User: How can a nanobody grip a helical surface where acidic and basic side chains mingle with a few greasy ones? The target is a DUF433 domain-containing protein from candidate division MSBL1.

Target sequence: MSETVKEAKIVKDEKMGGAARLEGTRVRVMDIVKKYEILGYSAEEISQAFGVSVKDVFDALSYYQDHREEVRSEIREQRDFVEKYRSSAET

Starting nanobody: QVQLQESGGGLVQPGGSLRLSCAASGSDFGFLTMGWYRQTPGNQRELVATITSNGRTRYADSLKGRFTISRENAENTVYLQMNSLKPEDTAIYYCKYVEEIGPGVYDEYWGQGTQVTVSS

Advisor: It has to reconcile nonpolar packing with neighboring charges of both signs. All structures and outcomes here are computed, not measured. Numbering is sequential along each chain, and residues are the binder's unless marked as the target's. Each candidate faces the incumbent, the best design so far.

User: Evaluate Thr50Asn + Val105Lys + Glu108Gly: better, worse or equivalent?

Advisor: A far worse binder is predicted, with no reliable pose. In the incumbent's CDR3, Val105 packs against target Gln78, Arg79 and Val82, and Glu108 against target Ile38. CDR2's Thr50 grazes target Leu39 and Gly40. Lysine might be repelled by target Arg79, while glycine offers no side chain to pack.

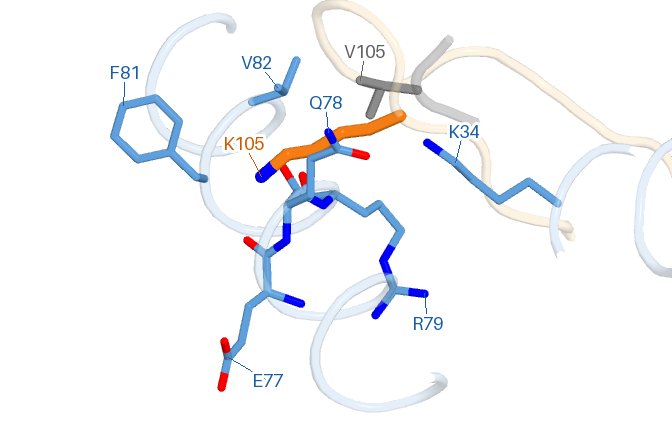
Val105Lys overlaid on the incumbent's pose near target Gln78, Arg79 and Val82, with the old side chain gray, the new orange and the target blue. These views use one predicted model apiece and draw its polar contacts as dashes; the discussion ignores those that don't recur across predictions.

User: Can Thr50Val + Ile101Gln + Val105Asn out-bind the incumbent?

Advisor: No, it is predicted to fall far short, without a dependable pose. CDR3's Ile101 normally rests on target Val82, Glu83 and Arg86. Turning both it and Val105 polar plausibly weakens the nonpolar contact with that helix.

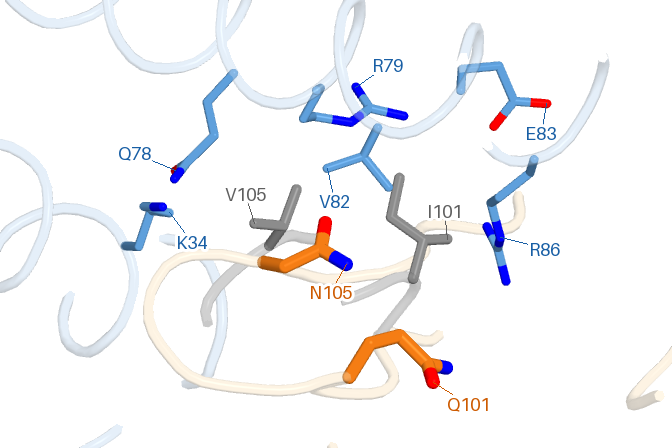
Val105Asn and Ile101Gln near target Arg79, Val82 and Arg86.

User: How does Ile101Leu + Gly104Pro + Asp107Glu alter the interaction?

Advisor: The modelled interaction is greatly diminished, and the pose is uncertain. In CDR3, Gly104's backbone hydrogen-bonds to target Lys34, and Asp107 forms a salt bridge with target Arg79. Proline restricts the backbone and lacks an amide hydrogen, making it a suspect, though an unproven one.

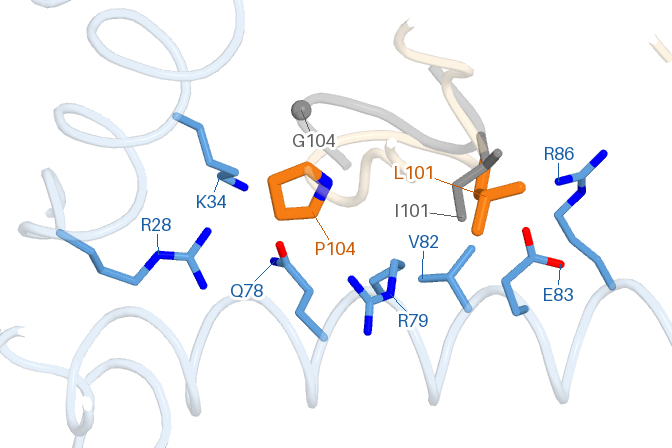
Ile101Leu and Gly104Pro overlaid on the incumbent's pose near target Lys34 and Val82.

User: Is Thr52Arg + Asp107Arg a gain in affinity?

Advisor: Yes, predicted affinity improves, making this the incumbent. Asp107 sat close to the like charge of target Glu83; arginine pairs with that glutamate instead of target Arg79. In CDR2, previously idle position 52 now packs on target Tyr41 and bridges to target Glu45. Either pairing may help, despite Glu99 losing its bridge to target Arg86.

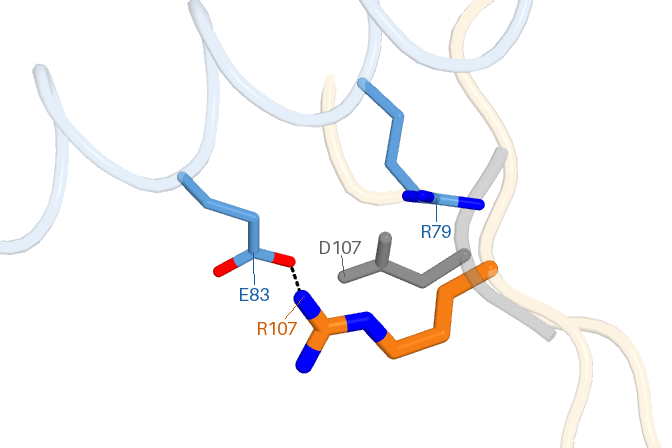
Asp107Arg with target Arg79 and Glu83.

User: Should I expect Asp28Asn + Gly102Leu to boost binding?

Advisor: No, expect essentially no change, so the incumbent stays. CDR1's position 28 makes no lasting contact either way. In CDR3, Leu102 reaches target Val82, which glycine did not, but the extra packing brings no evident benefit.

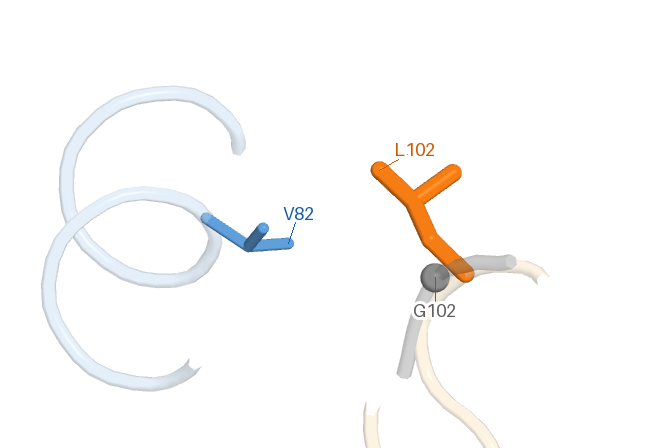
Gly102Leu with target Val82.

User: Evaluate Leu32Glu + Val105Ala.

Advisor: A much worse binder, by prediction. CDR1's Leu32 packs on target Leu39, whereas glutamate loses touch. Alanine merely brushes target Val82, giving up valine's broader contact, and Lys96 loses its hydrogen bond to target Ile38's backbone. Two nonpolar footholds appear to weaken together.

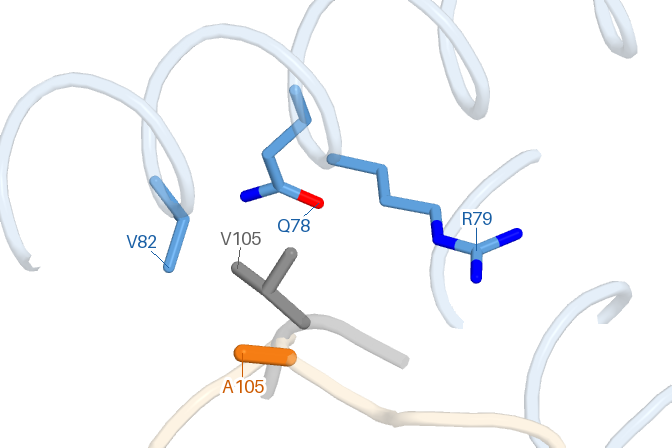
Val105Ala with target Gln78, Arg79 and Val82.

User: Can Arg58Tyr + Arg107Leu out-bind the incumbent?

Advisor: No, it falls well short in the prediction, and the pose shifts. CDR2's Arg58 hydrogen-bonds to target Tyr36, but tyrosine only packs there and on target Glu37. Leu107 cannot form the salt bridge to target Glu83 and settles against target Arg86. Losing these directional polar contacts may let the binder slide.

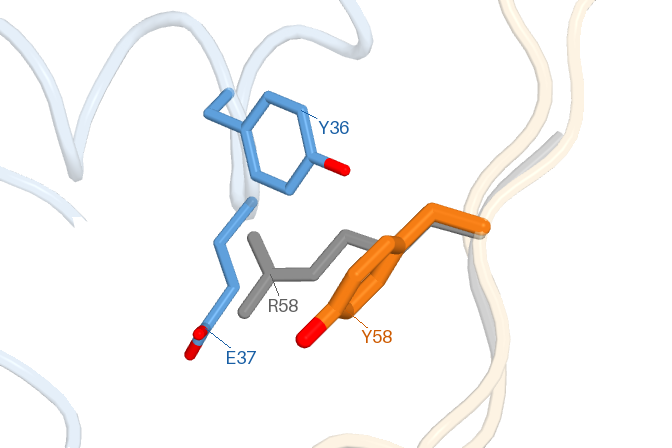
Arg58Tyr near target Tyr36 and Glu37, with the old binder overlaid on the new pose.

User: How does Leu32Glu + Arg56Ile + Val105Ile alter the interaction?

Advisor: The predicted interaction is diminished. Isoleucine at CDR2's position 56 forfeits arginine's salt bridge to target Glu45. Glu32 still touches target Leu39, though its charge suits that neighbor poorly. Ile105 keeps all of valine's partners, perhaps explaining why the setback is milder than with Leu32Glu + Val105Ala.

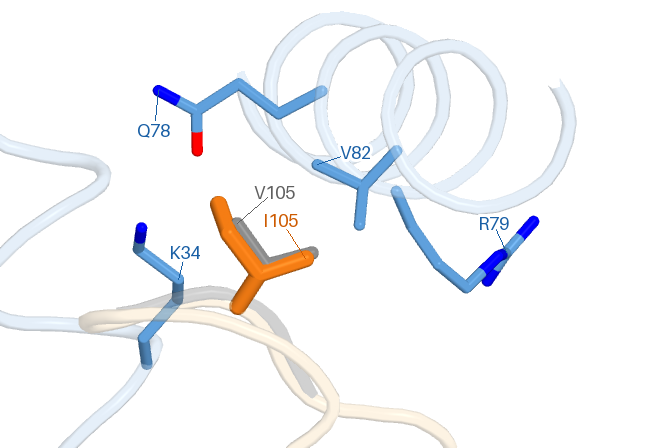
Val105Ile with target Gln78, Arg79 and Val82.

User: Is Thr33Asp + Thr50Glu + Arg58Lys a gain in affinity?

Advisor: No, computed affinity drops sharply, leaving no credible pose. CDR1's Thr33 hydrogen-bonds to target Leu39's backbone, and Thr50 skims target Gly40. Carboxylates there could be costly to bury, and lysine may not reproduce Arg58's hydrogen bonds.

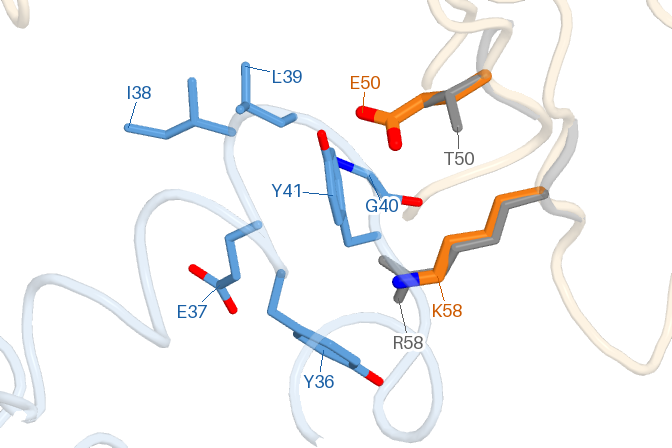
Arg58Lys and Thr50Glu overlaid on the incumbent's pose near target Tyr36 and Gly40.

User: Should I expect Thr50Phe + Ile101Met + Arg107Tyr to boost binding?

Advisor: No, expect a steep decline. Phe50 presses on target Glu37 and Gly40 in a shifted pose. Met101 loses isoleucine's contacts, and Tyr107 trades the bridge to target Glu83 for packing on target Arg86. Added bulk at position 50 may displace the binder.

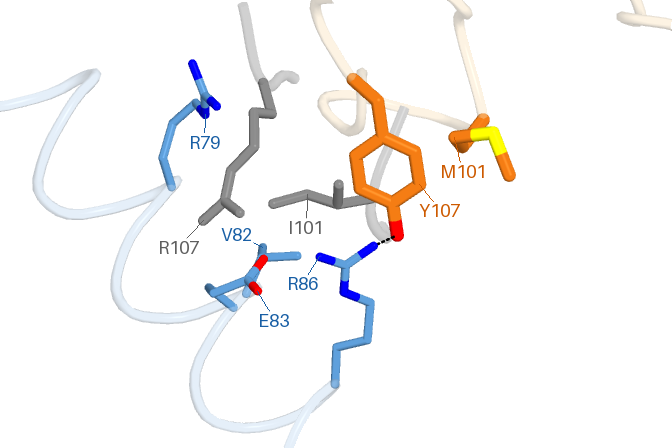
Arg107Tyr and Ile101Met near target Val82, Glu83 and Arg86.

User: Evaluate Thr50Glu + Tyr106Ile.

Advisor: The prediction is a far worse binder. CDR3's Tyr106 covers target Lys34, Ile38 and Leu39, while the smaller isoleucine misses the last. Glu50 brings a charge to the edge of that nonpolar patch without gaining a salt bridge. Either could be responsible.

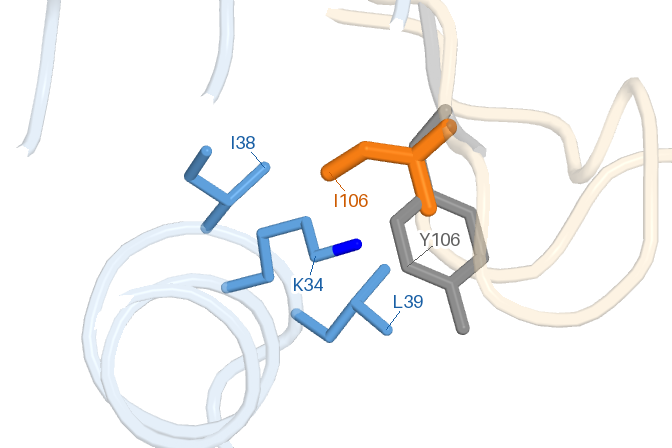
Tyr106Ile with target Lys34, Ile38 and Leu39.

User: Can Phe29Ser + Arg52Glu + Ile101Leu out-bind the incumbent?

Advisor: Yes, it is predicted to, and it becomes the incumbent. Glu52 gives up the bridge to target Glu45, but Arg58 now pairs with that glutamate and packs on target Tyr41. Leu101 keeps contact with target Glu83 and Arg86, though not Val82. CDR1's position 29 loses only a glancing touch on target Arg86. Arg58's rearrangement may help, but no mutation can be credited alone.

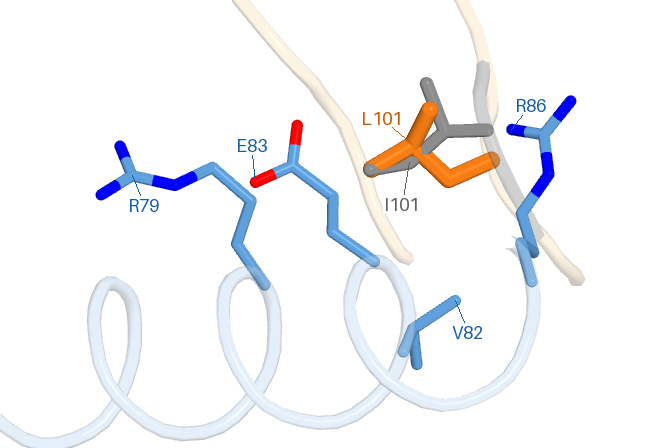
Ile101Leu with target Val82, Glu83 and Arg86.

User: How does Thr50Phe + Arg58Trp + Glu108His alter the interaction?

Advisor: It is severely diminished in the model, with no trustworthy pose. Tryptophan cannot replace Arg58's salt bridge to target Glu45, phenylalanine may crowd target Leu39, and histidine could disturb Glu108's fit against target Ile38.

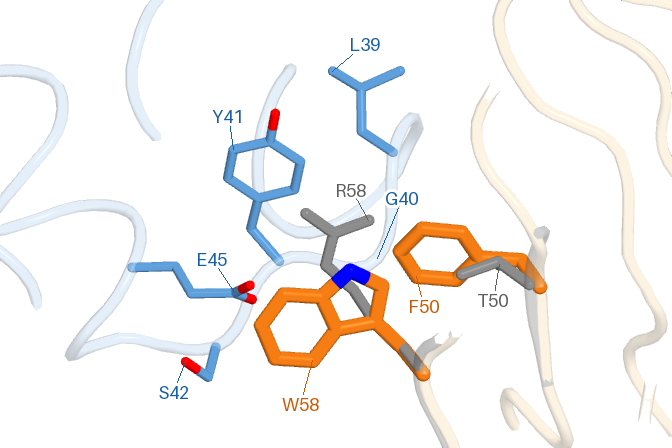
Arg58Trp and Thr50Phe overlaid on the incumbent's pose near target Leu39, Tyr41 and Glu45.

User: Is Leu32Asp + Arg58Gly + Glu100Asp a gain in affinity?

Advisor: No, predicted affinity falls heavily, and the pose is unresolved. CDR3's Glu100 has no steady partner, so the likelier causes are aspartate replacing the leucine against target Leu39 and glycine removing Arg58's side chain.

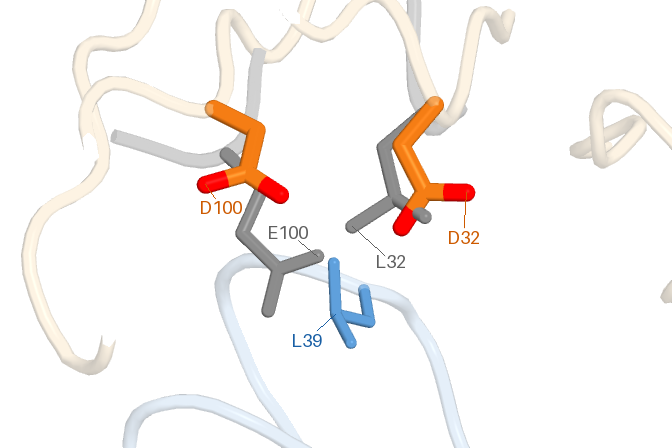
Glu100Asp and Leu32Asp overlaid on the incumbent's pose, with target Leu39.

User: Should I expect Val105Asn + Glu108Val to boost binding?

Advisor: No, expect a large decline. Asn105 retains target Gln78 and Val82 but loses Arg79, and Val108 hardly reaches target Ile38. Valine's greasiness may not make up for glutamate's length.

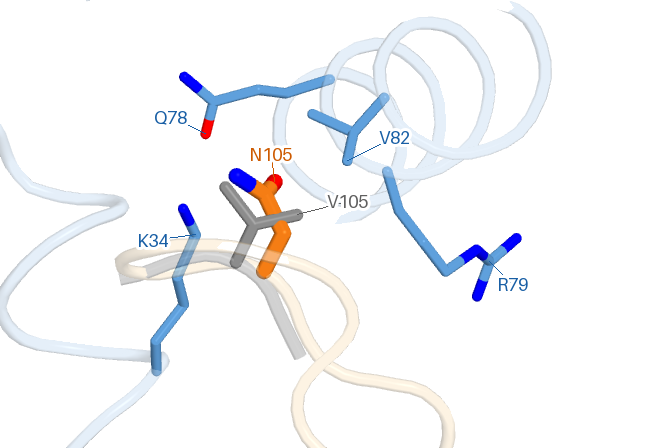
Val105Asn with target Gln78, Arg79 and Val82.

User: Evaluate Arg58Lys + Glu108Asp.

Advisor: A far worse binder is predicted, with no convincing pose, although both charges are conserved. Shape may matter: lysine lacks the flat guanidinium of Arg58, which contacts target Tyr41 and Glu45, and aspartate may be too short for target Ile38.

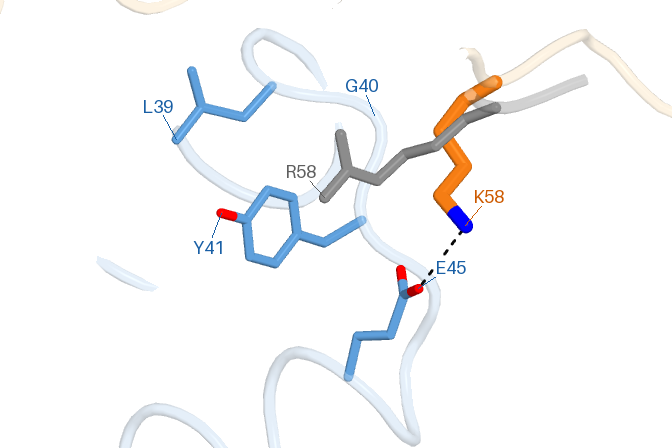
Arg58Lys overlaid on the incumbent's pose near target Tyr41 and Glu45.

User: Can Thr33Val + Leu101Asp out-bind the incumbent?

Advisor: No, it is predicted to fall far short. The pose shifts, taking position 33 from the edge of target Leu39 to target Tyr85. Asp101 abandons leucine's packing and pairs with target Arg26, while Arg107 loses target Glu83. The new salt bridge apparently cannot repay those losses.

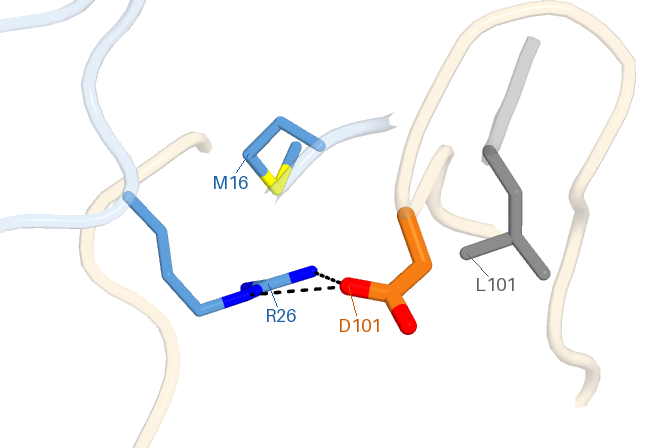
Leu101Asp near target Met16 and Arg26, with the old binder overlaid on the new pose.

User: Which design comes out best, and what does this target want?

Advisor: The best carries Phe29Ser + Thr52Glu + Ile101Leu + Asp107Arg, with a confidently modelled interface and far better predicted binding than the start.

Final nanobody: QVQLQESGGGLVQPGGSLRLSCAASGSDSGFLTMGWYRQTPGNQRELVATIESNGRTRYADSLKGRFTISRENAENTVYLQMNSLKPEDTAIYYCKYVEELGPGVYREYWGQGTQVTVSS

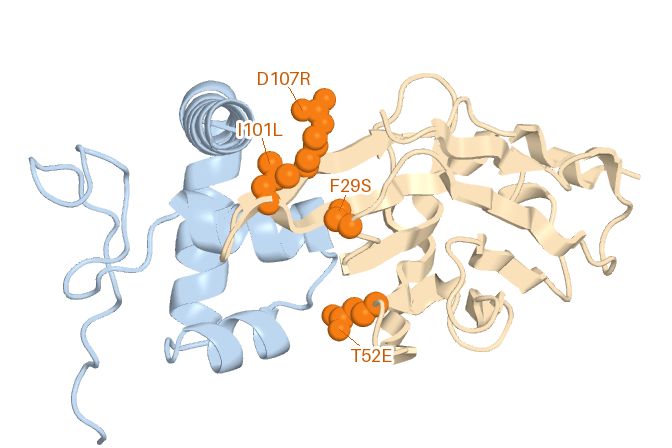
The final complex, with the target pale blue, the binder pale orange and side chains that differ from the start as orange spheres.

The predictions favor covering target Ile38 and Leu39 with nonpolar Leu32 and Val98, aromatic Tyr106 and the long side chain of Glu108. Lys96 hydrogen-bonds to the target backbone there, and Gly104's backbone to target Lys34. Along the target helix from Gln78 to Arg86, they favor branched nonpolar side chains, Val105 and Leu101. Arginines at 58 and 107 answer target Glu45 and Glu83.

They disfavor acids at 32, polar residues at 101 or 105, shorter side chains at 108, bulk or charge at 50, and replacing either arginine. Because mutations always came in groups, these preferences remain inferences.